# Stepwise changes to an antibody Fv against a DUF2635 domain-containing protein

The target is a DUF2635 domain-containing protein from Pseudomonadota.

Target sequence: MTRRHTVQESYLKPRDGLQVRKPDGRVLAAEGERVALTSYWRRRLRDGDVVEARPPRKPSKAESKE

Starting Fv, numbered sequentially along each chain: VH: QVQLVQSGAEVKKPGSSVKVSCKASGGTSTKYDIGWVRQAPGQGLEWVGSVFPALNATNYARKFQGRVTITADKSSNIAYMELTSLRFEDTAVYYCARDQSTGLKKSTNGESIVFGVWGQGTTVTVSS VL: QSALTQPPSASGSPGQSVTISCTGTYNDIRIEDTVSWYQQHAGKVPKLMIFEVSKRPSGVPDRFSGSKSGNTASLTVSGLQAEDEADYYCSSLDVKDDTVVFGGGTKLTVL

The predicted pose of the binder on its target:
Amino acid sequence: MTRRHTVQESYLKPRDGLQVRKPDGRVLAAEGERVALTSYWRRRLRDGDVVEARPPRKPSKAESKE
Amino acid sequence: QVQLVQSGAEVKKPGSSVKVSCKASGGTSTKYDIGWVRQAPGQGLEWVGSVFPALNATNYARKFQGRVTITADKSSNIAYMELTSLRFEDTAVYYCARDQSTGLKKSTNGESIVFGVWGQGTTVTVSS
Amino acid sequence: QSALTQPPSASGSPGQSVTISCTGTYNDIRIEDTVSWYQQHAGKVPKLMIFEVSKRPSGVPDRFSGSKSGNTASLTVSGLQAEDEADYYCSSLDVKDDTVVFGGGTKLTVL
Repeated sequence: MTRRHTVQESYLKPRDGLQVRKPDGRVLAAEGERVALTSYWRRRLRDGDVVEARPPRKPSKAESKE
Repeated sequence: QVQLVQSGAEVKKPGSSVKVSCKASGGTSTKYDIGWVRQAPGQGLEWVGSVFPALNATNYARKFQGRVTITADKSSNIAYMELTSLRFEDTAVYYCARDQSTGLKKSTNGESIVFGVWGQGTTVTVSS
Repeated sequence: QSALTQPPSASGSPGQSVTISCTGTYNDIRIEDTVSWYQQHAGKVPKLMIFEVSKRPSGVPDRFSGSKSGNTASLTVSGLQAEDEADYYCSSLDVKDDTVVFGGGTKLTVL
């Protein structure tokens, strides 16, 4: 259970065709990464440079069609 | 233009809670932060916290951590600030303000959070 | 947590220039261009005068200007007019703590 003063996270990826840098200078993965929703990332969402994405799921079945 | 209209004045006893609302109208977007700034009588401006309505992400000033909850209802364009365990020093005018660069058509990377549109303020008086 | 320091008062005669300082730290003033300045007349809501250190919103006269050097931001009001008499607050984002901080305010008096 997240406490009320814990920073919320989201899984974000760059919009197609854009390279986006993280605050530490490294490139945000094209398939996305989980990041804290700081003012930095909220500005990137505001500007459309990043979009909310779904994190990869670990396989839970012996077979998969995808 | 964007306008912010706040709920009316409140008189509260110490130890109680208050919840102030801030309704945005006129070209609203859920991707701009709504901040809460208070001003005690004769004192300066003090940031309480902010919310990013699209994802209800929040950040709070350290002194209010644990006593404040800021939320947004995207469907109604209303943001709320609830302050609990009220003390006499919580007596202040509470403003909501929206992060929007006045006079710019487009945001660019690196723009800071700025409060370009302000509500009229809500007076909260804590007295016994 | 950082605080922004402003002189409590400043004054000037009509037509002169006055500069109000705002001193903070590496994380709130120096590292990024996140400083804003607000004007507040008595009994009124604050009004944004300067954002991103030196930019003016539409409708703010160019006699209001902003700058920074190191950990200090400055608001300069040139051609001082009676209506400039107000309280002025600096504000910035502390990028380390992800918090907004305000200066204590400067009462500007026009003599």

All structures here are computed, and every binding outcome is a prediction drawn from a modeled interface, not a measurement.

## 1. Heavy-chain 107 and 111, light-chain 93

Changing heavy-chain Ser107 to Thr, heavy-chain Glu111 to Gln and light-chain Leu93 to Lys gives a variant that ranks worse than the template, the best design so far (here the starting Fv). Ser107 has no stable contact, while Glu111 and Leu93 only graze target Arg43 and Ser39, respectively. The variant cannot be placed reliably, leaving the cause open.

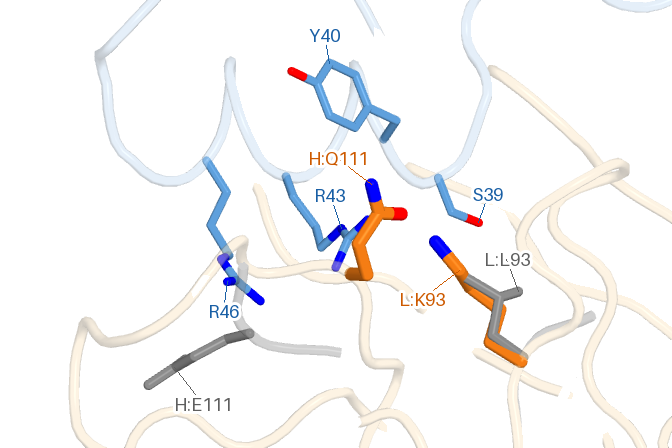
Heavy-chain Glu111 to Gln and light-chain Leu93 to Lys, overlaid near target Ser39, Tyr40, Arg43 and Arg46, with old side chains gray, new ones orange and target residues blue. The close-ups each come from a single predicted structure, whose polar contacts are dashed; the text goes by what most predictions agree on, which may be fewer bonds.

## 2. Heavy-chain 111

Heavy-chain Glu111 to Tyr, in CDR-H3, is expected to enhance affinity greatly and becomes the template. Where Glu merely brushes target Arg43, Tyr packs against target Tyr40, suggesting that an aromatic surface is worth more here than a loosely placed charge. The pose shifts, and heavy-chain Leu55 loses a backbone hydrogen bond to target Gln8 while gaining packing on target Glu52.

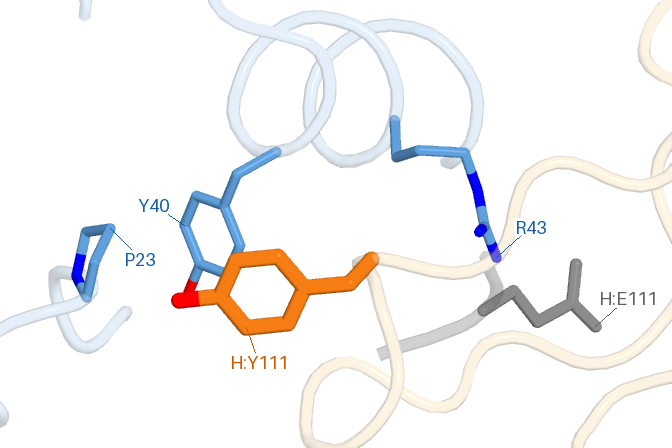
Heavy-chain Glu111 to Tyr in the new pose, with target Pro23, Tyr40 and Arg43.

## 3. Heavy-chain 31

With heavy-chain Lys31 changed to Leu, the design ranks far worse. In the template, this CDR-H1 lysine lies against target Arg46; the variant has no dependable pose. A long, flexible side chain with a water-compatible tip may suit that spot better than a branched hydrocarbon.

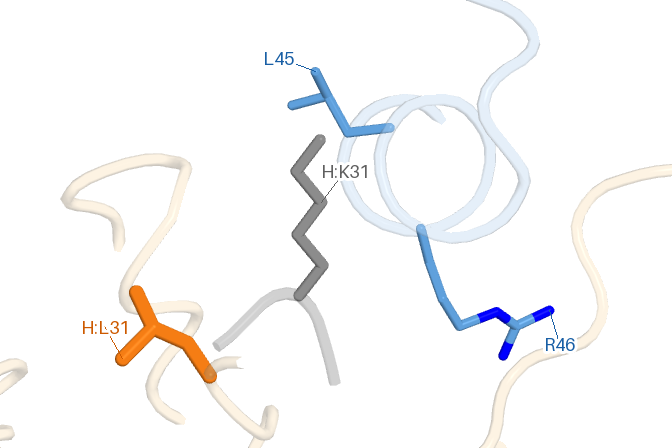
Heavy-chain Lys31 to Leu, overlaid beside target Leu45 and Arg46.

## 4. Heavy-chain 55 and 57, light-chain 98

Heavy-chain Leu55 to Ser, heavy-chain Ala57 to Gly and light-chain Asp98 to Ser are together expected to reduce affinity sharply. Leu55 and Ala57 cover target Leu37, while Asp98 rests on target Thr38 and hydrogen-bonds to Ser39. The variant's pose is uncertain. All three side chains shrink, plausibly sacrificing both nonpolar and polar contacts, but their effects cannot be separated.

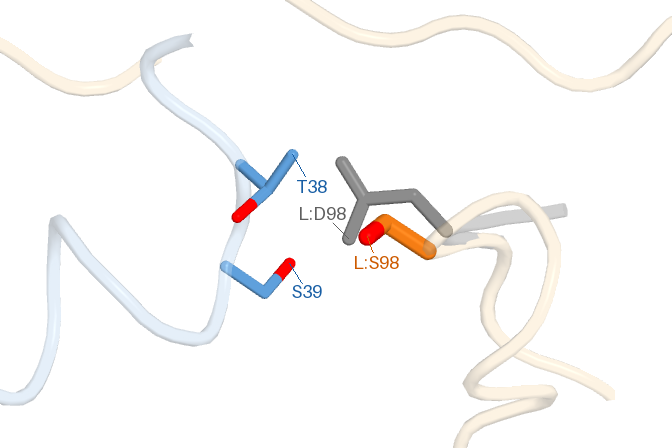
Light-chain Asp98 to Ser, overlaid near target Thr38 and Ser39.

## 5. Heavy-chain 50

Heavy-chain Ser50 to Asp, in CDR-H2, ranks far worse. Ser50 just reaches target Arg42, and no reliable complex emerges with Asp. Heavy-chain Asp33 already pairs with that arginine, so a second carboxylate may be costly to bury.

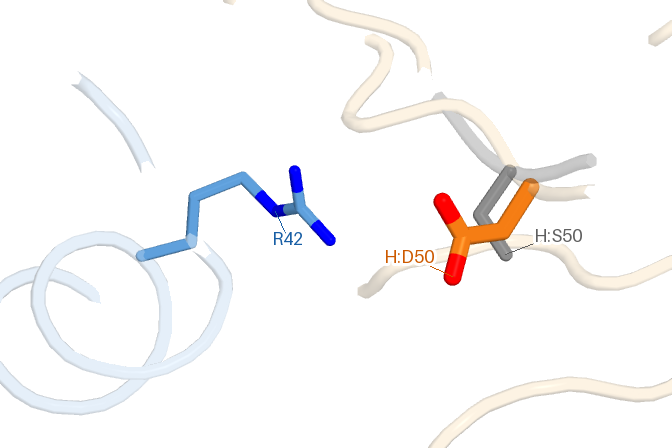
Heavy-chain Ser50 to Asp beside target Arg42.

## 6. Heavy-chain 33

A large loss of affinity is expected when heavy-chain Asp33 changes to Asn. The aspartate forms a salt bridge with target Arg42, whereas the variant finds no convincing pose. Because Asn is similar in shape but neutral, the charge is probably what matters.

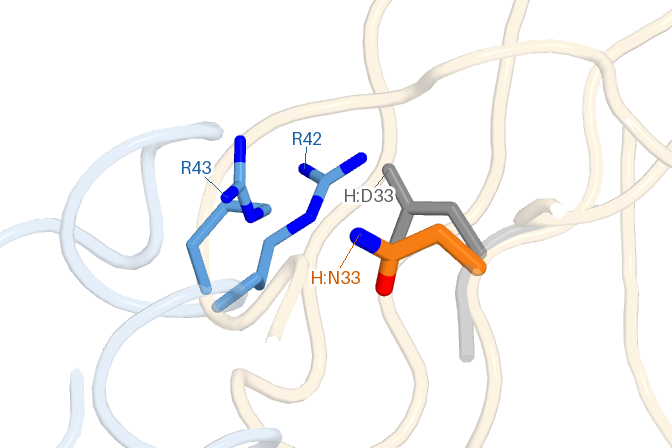
Heavy-chain Asp33 to Asn, overlaid near target Arg42 and Arg43.

## 7. Heavy-chain 57 and 101, light-chain 93

Combining heavy-chain Ala57 to Tyr, heavy-chain Ser101 to Gly and light-chain Leu93 to Tyr ranks far worse. In the template, Ala57 meets target Leu37, Ser101 skims Arg46 and Asp47, and Leu93 leans on Ser39. The new contacts are unresolved; crowding by either ring, or a looser CDR-H3, could contribute.

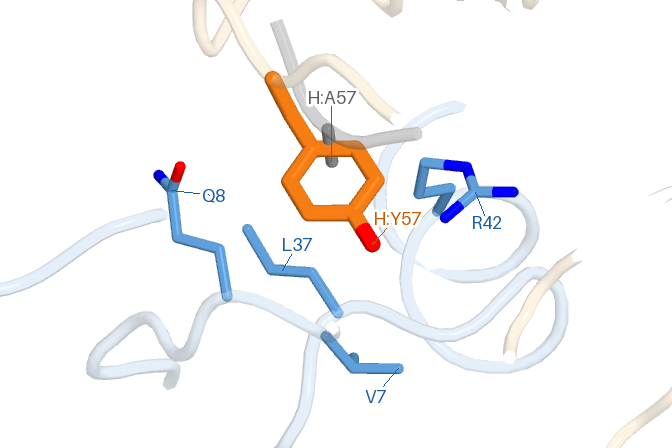
Heavy-chain Ala57 to Tyr among target Val7, Gln8, Leu37 and Arg42.

## 8. Heavy-chain 110

Changing heavy-chain Gly110 to Ser is expected to reduce affinity substantially. The glycine lightly touches target Ser39, Tyr40 and Arg43, and the serine variant cannot be positioned with confidence. CDR-H3 may lack room for a side chain here, or need glycine's backbone freedom.

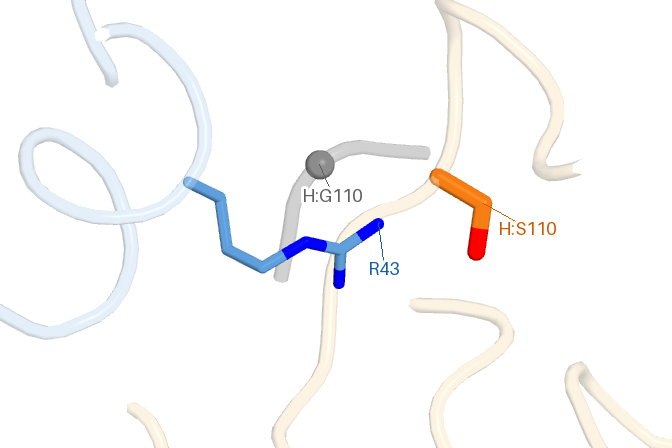
Heavy-chain Gly110 to Ser, overlaid beside target Arg43.

## 9. Heavy-chain 33, 50 and 110

The variant carrying heavy-chain Asp33 to Trp, Ser50 to Tyr and Gly110 to Phe ranks far worse. Its pose is unreliable. It gives up the carboxylate that pairs with target Arg42 and puts rings at positions where milder changes already fare poorly, so lost charge and excess bulk are both plausible causes.

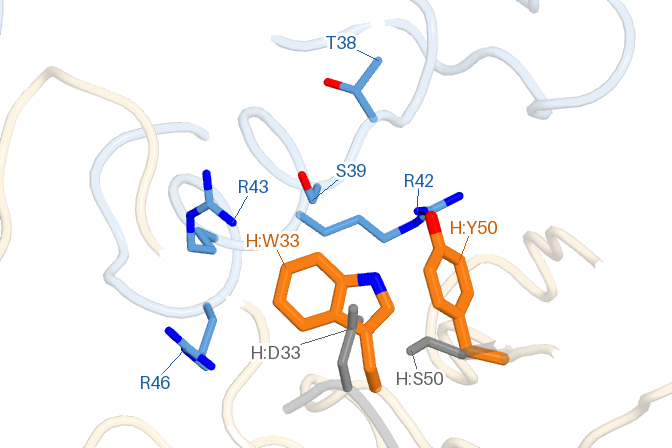
Heavy-chain Asp33 to Trp and Ser50 to Tyr, with target Thr38, Ser39, Arg42, Arg43 and Arg46.

## 10. Heavy-chain 55, 101 and 112

Heavy-chain Leu55 to Met, Ser101 to Thr and Ser112 to Pro jointly rank far worse. Leu55 packs on target Leu37 and Glu52, Ser101 borders Arg46 and Asp47, and the Ser112 backbone hydrogen-bonds to Arg43. Proline could distort that backbone, but with three changes and no firm pose this remains conjecture.

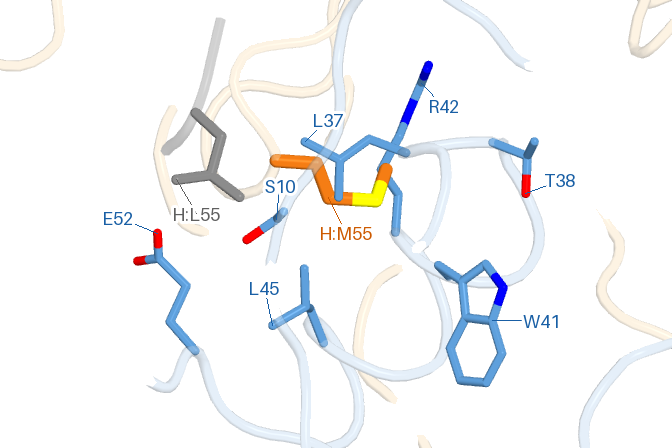
Heavy-chain Leu55 to Met, overlaid near target Leu37, Arg42, Leu45 and Glu52.

## 11. Heavy-chain 112

Heavy-chain Ser112 to Ala is expected to reduce affinity. The backbone hydrogen bond to target Arg43 survives, so this contact does not explain the decline. The serine hydroxyl may help hold the loop's shape.

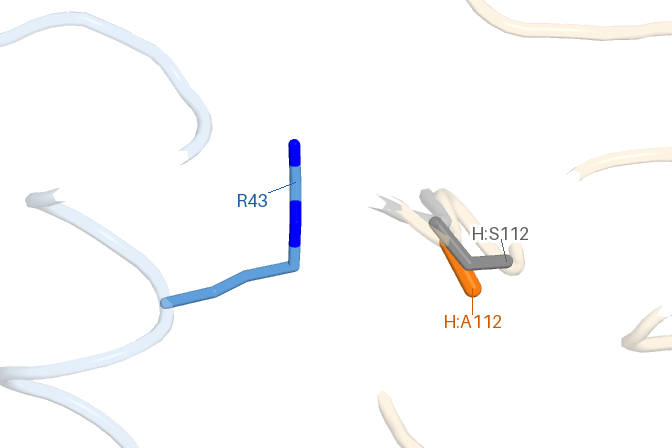
Heavy-chain Ser112 to Ala beside target Arg43.

## 12. Heavy-chain 32 and 55, light-chain 93

With heavy-chain Tyr32 to Ser, heavy-chain Leu55 to Met and light-chain Leu93 to Met, the design ranks far worse. No trustworthy pose remains. Serine lacks the ring that lies against target Arg46, and the methionines replace leucines packed on target Leu37, Glu52 and Ser39. Any of these could be responsible.

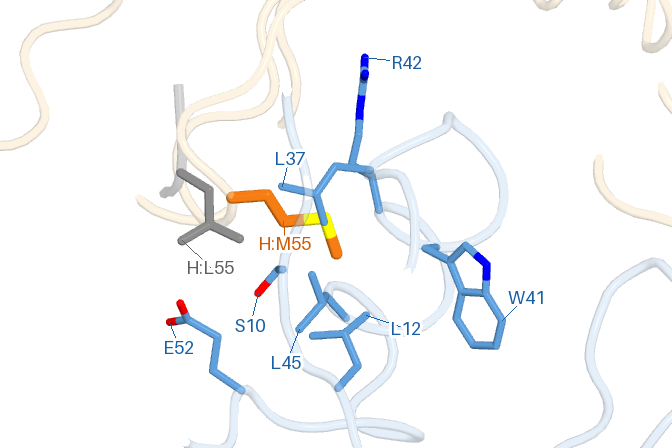
Heavy-chain Leu55 to Met, overlaid among target Ser10, Leu37, Leu45 and Glu52.

## 13. Heavy-chain 112

Heavy-chain Ser112 to Leu ranks far worse. The template's backbone bond to target Arg43 cannot be assessed in the poorly defined complex. Alongside the milder decline with Ala, this suggests that the position prefers a small polar residue.

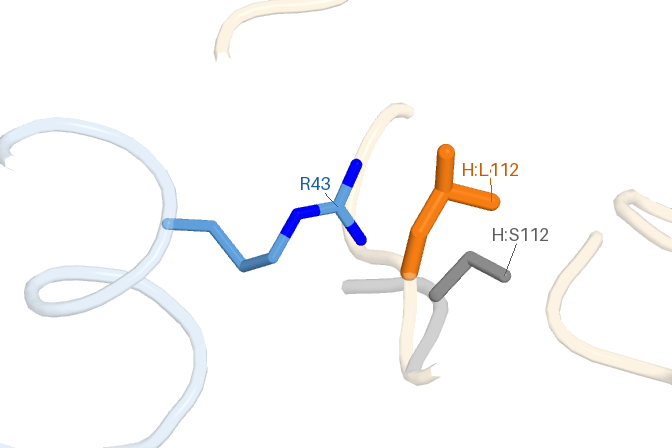
Heavy-chain Ser112 to Leu, overlaid beside target Arg43.

## 14. Heavy-chain 55

Affinity is expected to fall steeply with heavy-chain Leu55 to Val, in CDR-H2. Leucine reaches target Leu37 and Glu52; the valine variant has no settled pose. Hydrophobicity alone seems insufficient, and leucine's length and shape may matter, consistent with the earlier Ser and Met combinations.

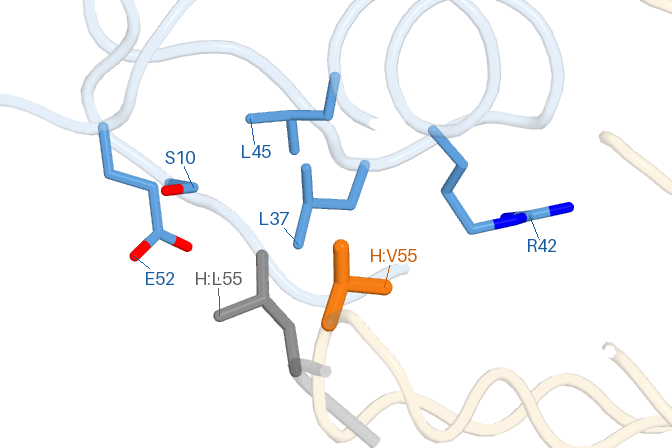
Heavy-chain Leu55 to Val, with target Ser10, Leu37, Arg42, Leu45 and Glu52.

## 15. Light-chain 97

Light-chain Asp97 to Glu, in CDR-L3, ranks far worse. Asp97 makes no persistent target contact in this template and the variant's placement is uncertain, so the contacts offer no explanation.

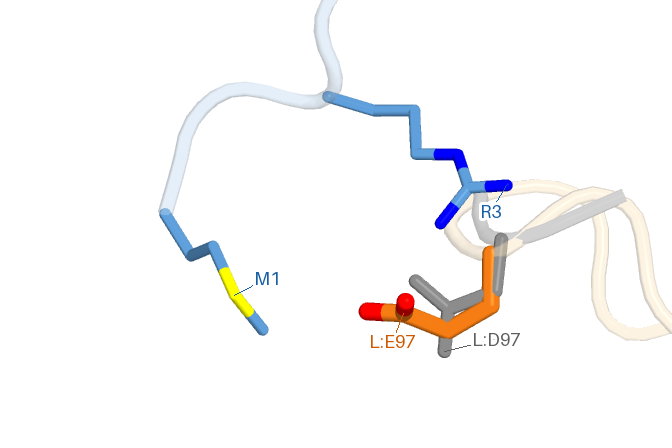
Light-chain Asp97 to Glu, overlaid near target Met1 and Arg3.

## 16. Heavy-chain 99

Changing heavy-chain Asp99 to Glu is expected to reduce affinity markedly. Asp packs on target Arg43 and forms a salt bridge with Arg46, while Glu does both with each arginine. The pose shifts, however, and heavy-chain Leu55 leaves target Glu52, although light-chain Asp98 gains packing on Ser39. The longer side chain may buy its added salt bridge at the expense of overall fit.

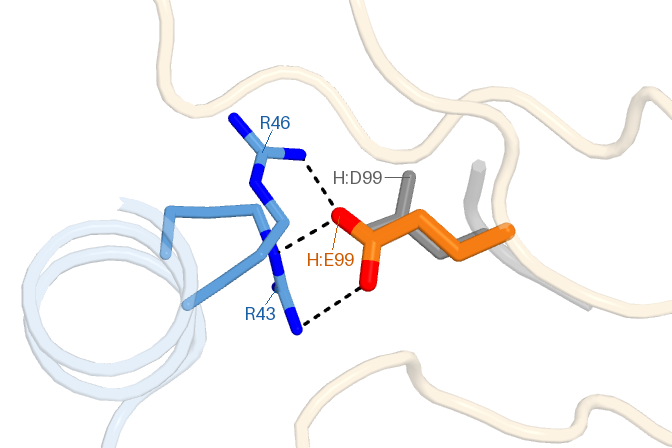
Heavy-chain Asp99 to Glu with target Arg43 and Arg46.

## 17. Heavy-chain 56, 103 and 109

Heavy-chain Asn56 to Gly, Gly103 to Thr and Asn109 to Thr together rank better, and all three enter the template. Position 56 still only grazes target Gln8. The two CDR-H3 positions, previously without stable contacts, now engage: Thr103 packs on target Asp47, and the Thr109 backbone hydrogen-bonds to Arg43.

In the shifted pose, heavy-chain Thr102 adds a backbone bond to Arg43, Leu104 packs on Arg44, and Asp33 packs on Arg42. Heavy-chain Ala57 and light-chain Leu93 lose their packing on Leu37 and Ser39, and heavy-chain Asn59 loses a hydrogen bond to Arg42. The β-branched threonines may steady CDR-H3 against the target helix, though no single change can be credited.

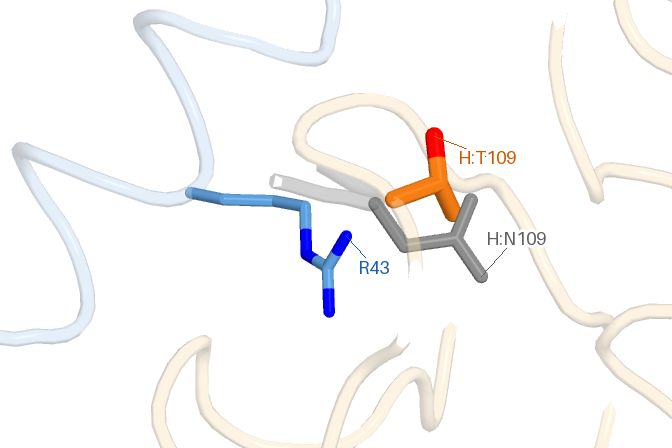
Heavy-chain Asn109 to Thr in the new pose, with target Arg43.

## 18. Heavy-chain 107

Heavy-chain Ser107 to Tyr ranks far worse. Serine hydrogen-bonds to target Arg43 in this template, whereas Tyr finds no lasting partner. Heavy-chain Thr102, Thr103 and Leu104 also lose contacts with Arg43, Asp47 and Arg44. Gains by heavy-chain Ala57 and Tyr111 and light-chain Asp98 do not compensate, suggesting that the bulky ring unseats part of CDR-H3.

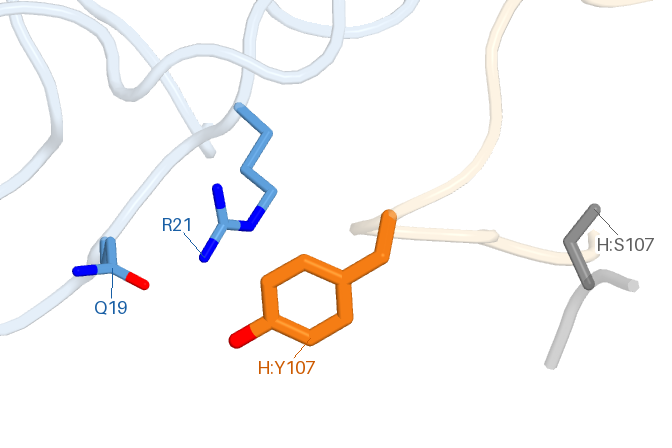
Heavy-chain Ser107 to Tyr in the new pose, with target Gln19 and Arg21.

## Best design and what the predictions favor

The best design is that of step 17, carrying heavy-chain Asn56 to Gly, Gly103 to Thr, Asn109 to Thr and Glu111 to Tyr. It ranks far better than the starting Fv, and its predicted interface is moderately confident.

Final sequence: VH: QVQLVQSGAEVKKPGSSVKVSCKASGGTSTKYDIGWVRQAPGQGLEWVGSVFPALGATNYARKFQGRVTITADKSSNIAYMELTSLRFEDTAVYYCARDQSTTLKKSTTGYSIVFGVWGQGTTVTVSS VL: QSALTQPPSASGSPGQSVTISCTGTYNDIRIEDTVSWYQQHAGKVPKLMIFEVSKRPSGVPDRFSGSKSGNTASLTVSGLQAEDEADYYCSSLDVKDDTVVFGGGTKLTVL

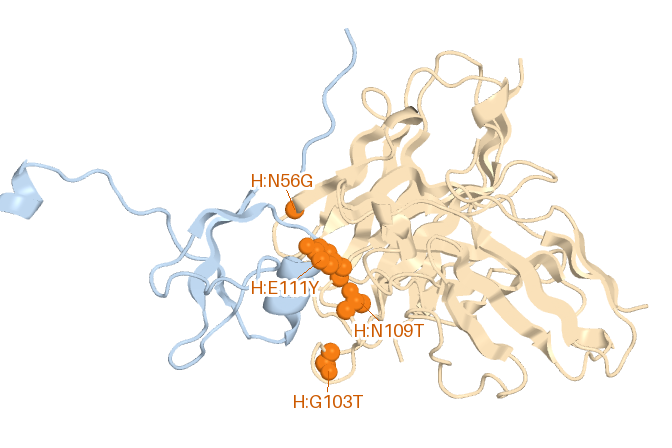
The final complex, with the target pale blue, the Fv pale orange and the changed side chains as orange spheres.

The predictions favor a binder that meets the arginine-rich helix from target Ser39 to Asp47 with well-placed acids. Heavy-chain Asp33 and light-chain Asp98 pair with Arg42, heavy-chain Asp99 with Arg46, and light-chain Glu52 with Arg43. Arg43 also takes hydrogen bonds from heavy-chain Ser107 and the backbones of Thr102 and Thr109.

Around these, the models favor an aromatic ring at heavy-chain 111 against target Tyr40 and Pro23, and leucine at heavy-chain 55 against Leu37. Heavy-chain Lys31 and Tyr32 pack on Arg46, and Phe52 on Arg42 and Leu45.

In the heavy chain, the predictions argue against neutralizing Asp33, lengthening Asp99, adding an acid at 50, shortening Leu55, replacing Lys31 with Leu, or enlarging Ser107, Gly110 or Ser112. Light-chain 97 likewise fares better as Asp than as Glu.